# Designing a minibinder against a cupin protein from Eubacteriales

Our target, a cupin domain-containing protein from Eubacteriales: MNCEKCAEQRDYGMNPYVVNAEQCTIQNRNYRRAVWTGCYLQMTVMSISACEETGPEFHKDMDQYIRVEQGNAIVKVGRRRKCMDLQESMCRGDAVFVPSGNWHNIINIGKIPLKLSVIYAPPHYRKGTVNQTKTDDLHR

Our starting binder, 89 residues long: GPPKVIRIEADTELPEGEEVEDEDDAIDAVLMVVMKADVDDDFNLSEIEVEIVKKEGNVAFIEARTENEDGNVLEVNVRARSPKGAKDQ

Predicted structure:
């Protein structure tokens, strides 16, 4: 047992971990927080303020699974940044699969924070990432 | 050591019915090239900067650049050709 004071572990990856994913997602107050980062997949949770959005994003070598645990969203997905052909509303319990090589944007159309759980395969964010704001999340 | 610079130079043919008219078109053309390249580094492709340098006939000359968290740079030079038959039936 490590004798140091236990630092709050925010990313339990590489260890077996049981979590109430819905509750973990809803309670998150950060724009993004990594919950579990393994070798082959990563779970993050997100909170998007009312009337805000992720903005268009594109990833080369990963697929995403994005689930709404709270709120109402419009999701846009497509191969062209200019014209994302899939555009659908999502509410609690809905999920979208975003294949690699697709632009996507998630827009909070409600009046409460939009709470999302996101699986990346393979992992995208550094283990233990906590981005308090969207600006913090825009790494180059 | 200095930051690594990865350079890609490529020709690509756009899907039928597509042309490079603006920066969004240029971004998409560059990303077609990057998707095929064997680049292991995790560059920020969502924020890739592009410039349409010139157009000659049905070819757009595009320069693009982005960085990763380590300060490494991806530079891409693309000649994107619009197939003339893309609008024919």
């Amino acid at each position: 047992m490590n004798c140091e004071k236990c630092a709050e572990q925010r990313d339990y990856g590489m260890n077996p971990y049981v979590v109430n994913a819905e509750q973990c997602t809803i309670q998150n107050r950060n724009y993004r927080r990594a919950v579990w980062t393994g070798c082959y997949l990563q779970m993050t949770v997100m909170s998007i303020s009312a009337c805000e959005e992720t903005g268009p994003e594109f990833h080369k070598d990963m697929d995403q699974y994005i689930r709404v645990e709270q709120g109402n969203a419009i999701v846009k997905v497509g191969r062209r940044r200019k014209c994302m052909d899939l555009q659908e509303s999502m509410c609690r319990g809905d999920a979208v699969f975003v294949p690699s090589g697709n632009w996507h944007n998630i827009i909070n159309i409600g009046k409460i924070p939009l709470k999302l759980s996101v699986i990346y395969a393979p992992p995208h964010y550094r283990k233990g990432t906590v981005n308090q704001t969207k600006t913090d999340d825009l790494h180059r | 050591g200095p930051p690594k610079v990865i350079r890609i130079e490529a020709d690509t043919e756009l899907p039928e019915g597509e042309e490079v008219e603006d920066e969004d078109d240029a971004i998409d053309a560059v990303l077609m090239v990057v998707m095929k390249a064997d680049v292991d580094d995790d560059f920020n492709l969502s924020e890739i900067e592009v410039e349409i340098v010139k157009k000659e006939g049905n070819v757009a000359f595009i320069e693009a650049r982005t960085e990763n968290e380590d300060g490494n740079v991806l530079e891409v030079n693309v000649r994107a050709r619009s197939p003339k038959g893309a609008k024919d039936q």

The site consists mostly of target loops. The binder's first helix lies across the target's Phe58, Lys60 and strand residue Trp103, while acidic binder residues face the target's Arg80, Arg81 and Lys82. Binder loops also reach the target's Glu57, Phe58, Lys60 and Arg126.

Every structure and outcome here comes from computation, not measurement. Each variant is compared with the baseline, the best design so far, and mutations always refer to the binder.

## 1. Leu31Phe

We begin in the first helix with Leu31Phe, and predicted binding is reduced. Leucine rests against the target's Phe58 and Trp103; with phenylalanine, the binder cannot be placed reliably. A rigid ring may fit poorly between these aromatic side chains.

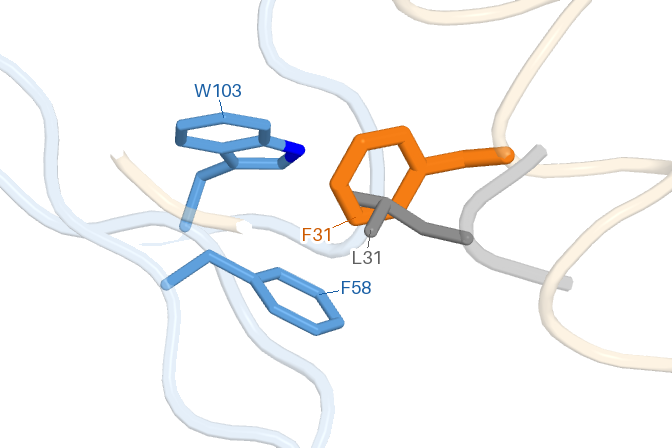
Leu31Phe beside the target's Phe58 and Trp103, with the old side chain gray, the new one orange and target residues blue. Each close-up shows one of several predicted models, with close polar atoms joined by dashes; the text follows the consensus of the predictions, so the two can differ.

## 2. Leu45Glu

Leu45Glu, in a loop, leaves predicted binding essentially unchanged. Glutamate keeps leucine's contacts with the target's Phe58 and Lys60 and adds a salt bridge to that lysine, which also hydrogen-bonds to the binder's Asp41 backbone. Perhaps the cost of partly burying a charge cancels these gains. We keep leucine.

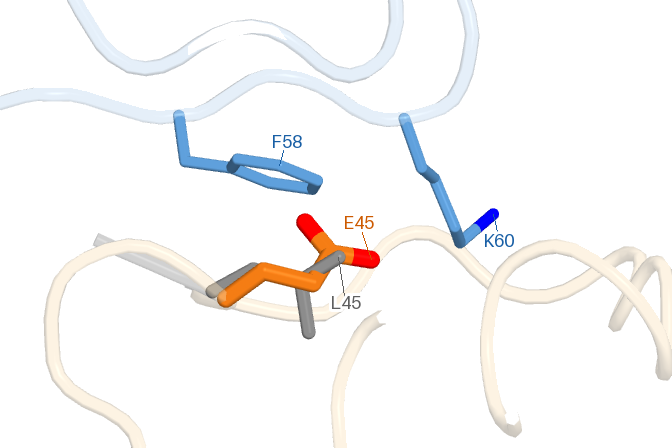
Leu45Glu with the target's Phe58 and Lys60.

## 3. Val34Arg

With Val34Arg, in the first helix, predicted binding is reduced. Valine sits against the target's Lys60, whereas the arginine variant has no dependable placement. A long, positive side chain next to lysine plausibly brings both crowding and repulsion.

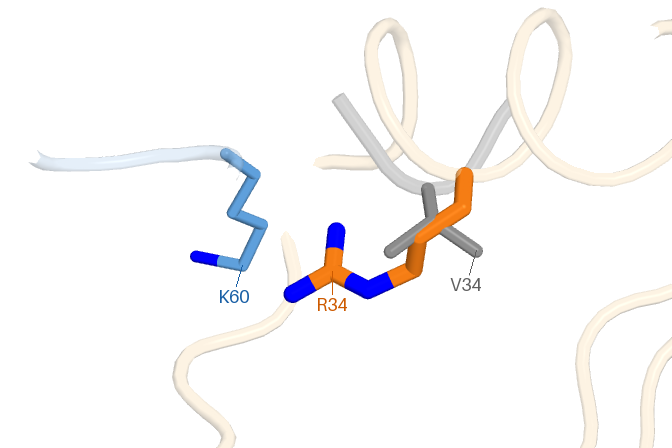
Val34Arg near the target's Lys60.

## 4. Asp28Trp

Asp28Trp, in the same helix, sharply reduces predicted binding. Aspartate lies against the target's Arg80, forms a salt bridge with it, and hydrogen-bonds to Trp103 and the Arg81 backbone. The tryptophan variant's position is uncertain, probably because a bulky, neutral ring cannot reproduce that compact polar network.

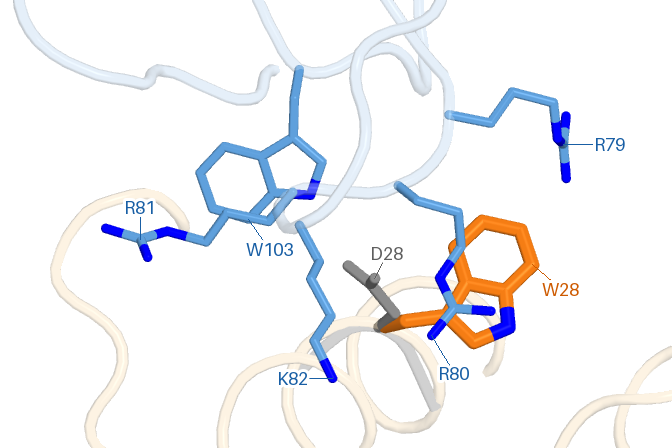
Asp28Trp overlaid on the baseline's pose, with the target's Arg79, Arg80, Arg81, Lys82 and Trp103.

## 5. Asp24His + Asp42Ser

For Asp24His + Asp42Ser, predicted binding is greatly reduced. Asp24, in the first helix, makes a salt bridge with the target's Arg81 and leans on Lys82; loop residue Asp42 only grazes the target's Tyr-flanked His124. No trustworthy complex emerges for the variant. Losing the salt bridge is the likelier cause, but the mutations are not tested separately.

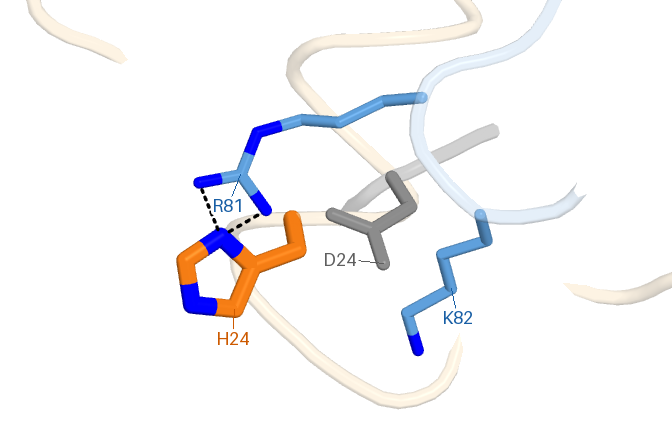
Asp24His beside the target's Arg81 and Lys82.

## 6. Met32Leu + Asp41Val

Met32Leu + Asp41Val improves predicted binding. Neither original residue touches the target consistently. Leu32, in the first helix, now brushes the target's Arg79, while Val41, in a loop, still has no lasting partner. The binder's Glu18 loses its salt bridge to the target's Arg80. These contacts do not explain the gain, and we cannot credit either mutation alone. Both enter the baseline.

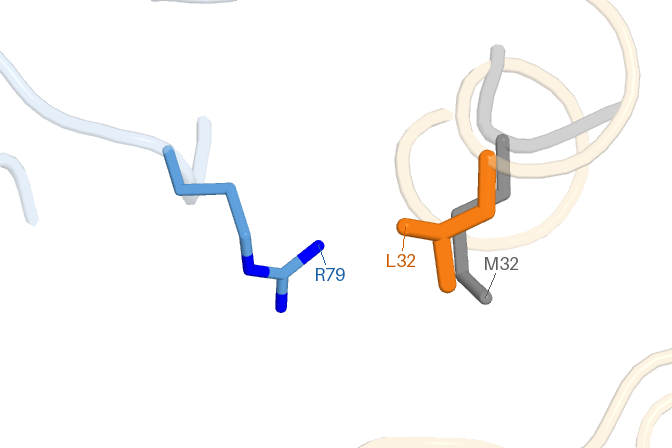
Met32Leu near the target's Arg79.

## 7. Asp24Ser + Asp42Thr

Predicted binding is strongly reduced by Asp24Ser + Asp42Thr. In the baseline, Asp24 nestles against the target's Arg81 and Lys82, pairing its charge with Arg81, and Asp42 skims the target's His124 and Arg140. The variant's placement is unreliable. Both replacements can hydrogen-bond, so the missing negative charge may be the problem, at either position or both.

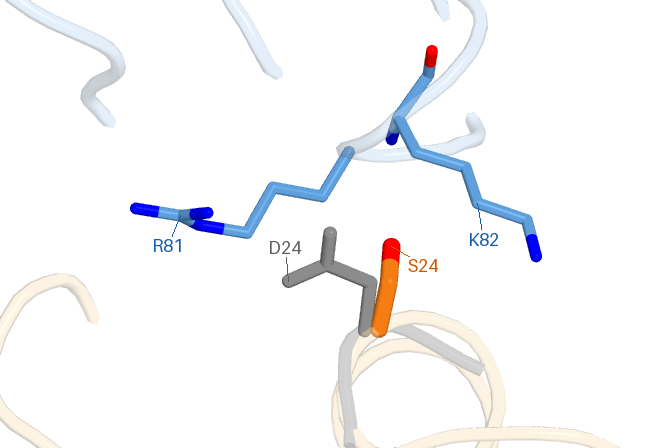
Asp24Ser superimposed on the baseline's pose, with the target's Arg81 and Lys82.

## 8. Asp24Asn + Ser46Ile

Asp24Asn + Ser46Ile gives a large reduction in predicted binding. Asparagine keeps roughly aspartate's shape but lacks the charge that pairs with the target's Arg81. Ser46, in a loop, touches the target's Glu57 and hydrogen-bonds to the Phe58 backbone; isoleucine is larger and has no hydroxyl. Either change could explain why no convincing complex appears. Changing Asp24 is the common thread with variants 5 and 7, though it is never isolated.

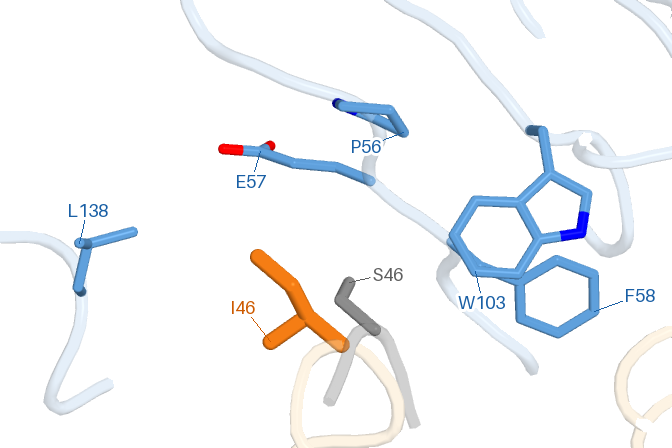
Ser46Ile overlaid on the baseline's pose, with the target's Pro56, Glu57, Phe58, Trp103 and Leu138.

## 9. Glu47Ala + Glu63Lys

With Glu47Ala + Glu63Lys, predicted binding is improved. Neither site, 47 in a loop or 63 in the third strand, engages the target consistently before or after. Elsewhere, the binder's Met35 backbone gains a hydrogen bond to the target's Lys60, and its Asp70 gains a salt bridge to the target's Arg126. The effect seems indirect, and we carry the pair forward.

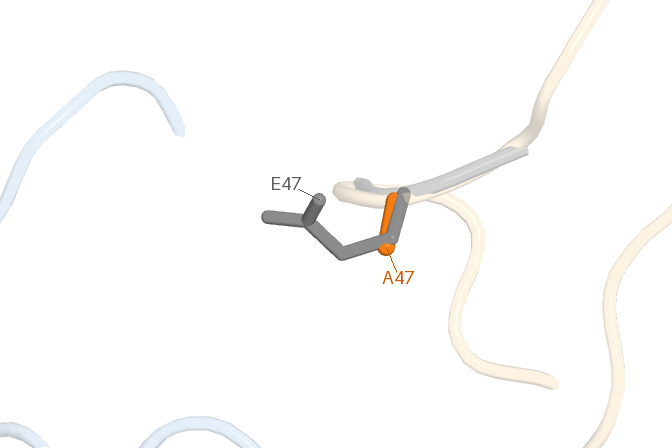
Glu47Ala, with no target residue close enough to show.

## 10. Ala37Arg

Predicted binding stays about the same with the loop mutation Ala37Arg. Both residues hydrogen-bond to the target's Lys60 through their backbone, which may explain why the side chain matters little. The binder's Asp24 gains contact with the target's Arg81, while the Met35 backbone bond disappears. Alanine stays.

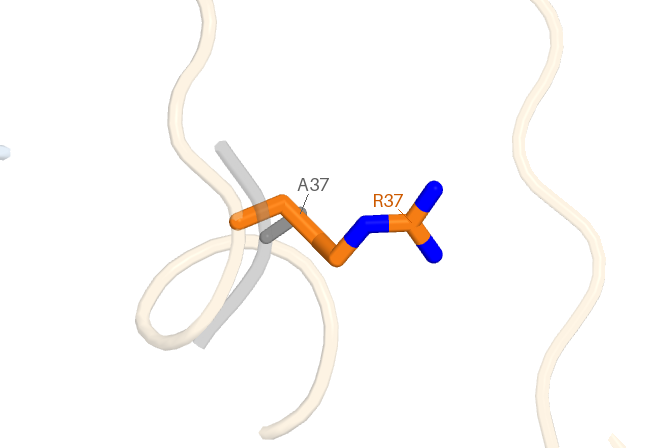
Ala37Arg, with no target residue near enough to be drawn.

## 11. Glu19Val

Glu19Val, in a loop before the first helix, improves predicted binding. Neither glutamate nor valine makes a persistent contact with the target, so the interface offers no explanation. Removing a charge from this very acidic stretch might help the binder hold its shape. Val19 joins the baseline.

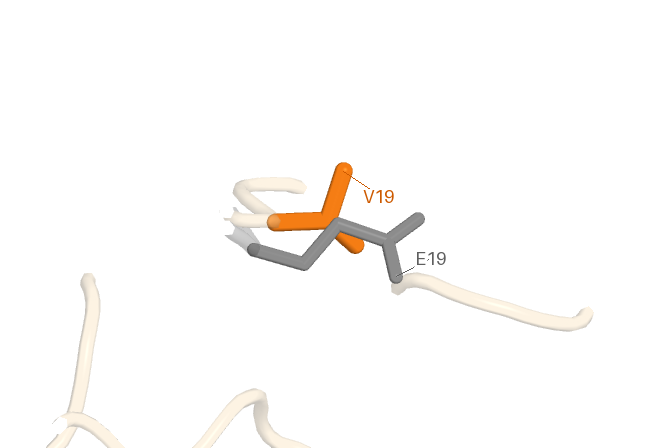
Glu19Val, with no target residue within drawing range.

## 12. Leu31Met

When we make Leu31Met, predicted binding is reduced. Methionine still meets the target's Phe58 but loses Trp103, and a new contact between the binder's Ile27 and the target's Arg81 does not compensate. Since phenylalanine also fares worse here, leucine's branched shape appears to matter beyond its hydrophobicity.

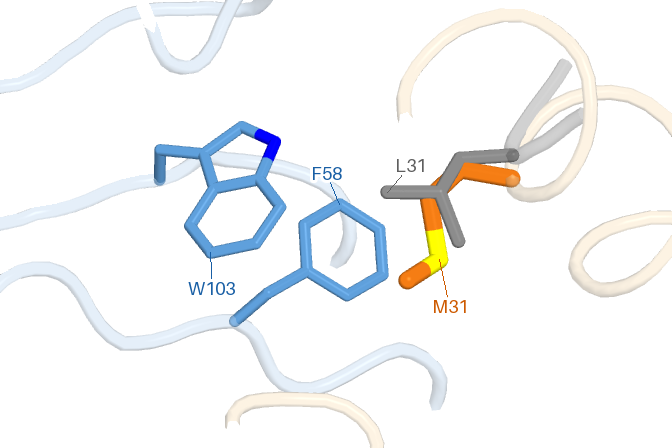
Leu31Met with the target's Phe58 and Trp103.

## 13. Glu18Tyr + Leu32Ser

The pair Glu18Tyr + Leu32Ser reduces predicted binding. Loop residue Glu18 by now forms a salt bridge with the target's Arg79; tyrosine gives that up and lies against Arg80. Serine loses Leu32's light touch on Arg79 and generally supports a helix less well. Either change might contribute, even though the binder's Asp28 regains a salt bridge to the target's Arg80.

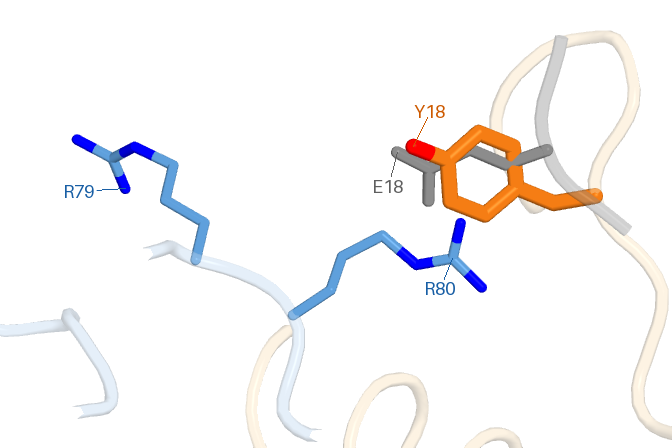
Glu18Tyr beside the target's Arg79 and Arg80.

## 14. Val34Thr

Val34Thr results in reduced predicted binding. Threonine, similar in size to valine, still contacts the target's Lys60, but the binder's Met35 backbone loses its hydrogen bond to that residue. Taken with the arginine result, this suggests that the lysine's hydrocarbon stem favors a nonpolar neighbor.

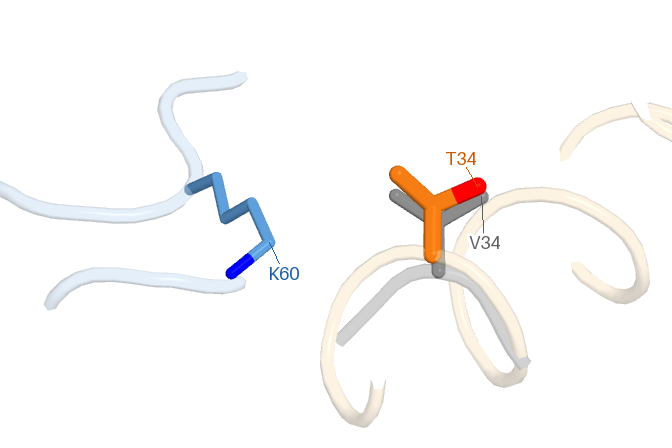
Val34Thr against the target's Lys60.

## 15. Leu31Asn

Predicted binding is reduced with Leu31Asn. Asparagine retains the target's Phe58 but no longer reaches Trp103. Backbone hydrogen bonds to the target's Lys60 also shift, vanishing at the binder's Met35 and Ala37 and appearing at Val39. A small polar amide seems a poor substitute for leucine on this aromatic surface.

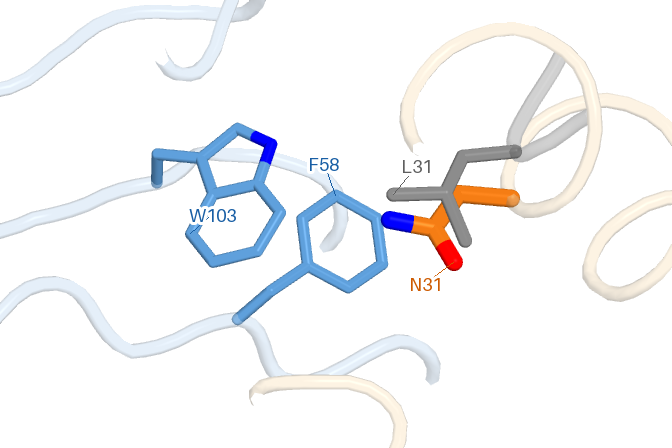
Leu31Asn with the target's Phe58 and Trp103.

## 16. Leu45Tyr

With Leu45Tyr, predicted binding is improved. Tyrosine contacts the same target residues as leucine, Phe58 and Lys60, and its broad ring may cover them more fully than leucine or glutamate can. The binder's Met35 backbone bond to Lys60 is lost, so that bond alone does not decide outcomes. Tyr45 goes into the baseline.

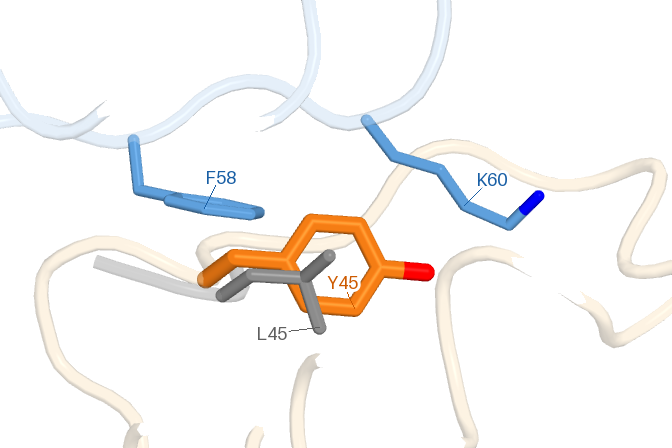
Leu45Tyr beside the target's Phe58 and Lys60.

## 17. Ile27Val + Asp42Leu

Under Ile27Val + Asp42Leu, predicted binding is reduced. At position 27 in the first helix, the smaller valine still touches the target's Trp103. Asp42 now hydrogen-bonds to the target's His124, whereas leucine merely skims His124 and Met62. Thinner packing, the missing hydrogen bond or both could be responsible.

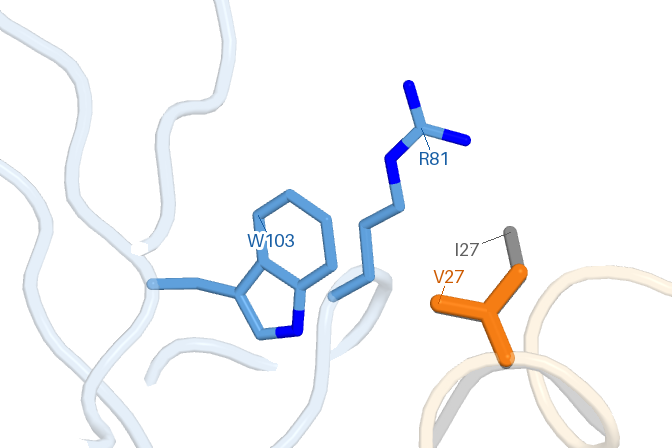
Ile27Val near the target's Arg81 and Trp103.

## What this target asks of a binder

The best design is variant 16, carrying Glu19Val + Met32Leu + Asp41Val + Leu45Tyr + Glu47Ala + Glu63Lys. Its predicted binding is greatly improved over the start, and its interface is modelled with confidence.

Its sequence: GPPKVIRIEADTELPEGEVVEDEDDAIDAVLLVVMKADVDVDFNYSAIEVEIVKKEGNVAFIKARTENEDGNVLEVNVRARSPKGAKDQ

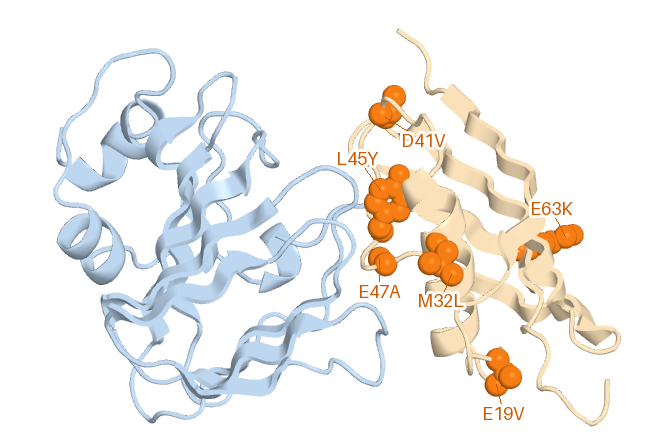
The final complex, with the target pale blue, the binder pale orange and side chains that differ from the start as orange spheres.

The predictions favor a closely fitted hydrophobic center: the binder's Leu31 across the target's Phe58 and Trp103, a compact nonpolar Val34 against Lys60, and an aromatic Tyr45 over Phe58 and Lys60. The binder's Ile27 and Met35 extend this surface, though neither is tested alone.

Around that center, they favor small polar and acidic side chains. The binder's Asp28 hydrogen-bonds to the target's Trp103 and Arg81 backbone, and its Asp24 pairs with Arg81. Ser46 and Asp42 bond to the target's Phe58 backbone and His124, respectively. Apart from Asp28, the evidence for these comes from paired mutations. Further modelled salt bridges join the binder's Glu18 to the target's Arg79, Asp22 and Asp25 to Lys82, and Glu69 and Asp70 to Arg126.

Outside the interface, the predictions favor shedding some acidic residues, for reasons that remain uncertain. They argue against bulk at binder position 28, reshaping Leu31, polar or positive side chains at 34, and, more tentatively, removing the charge at 24.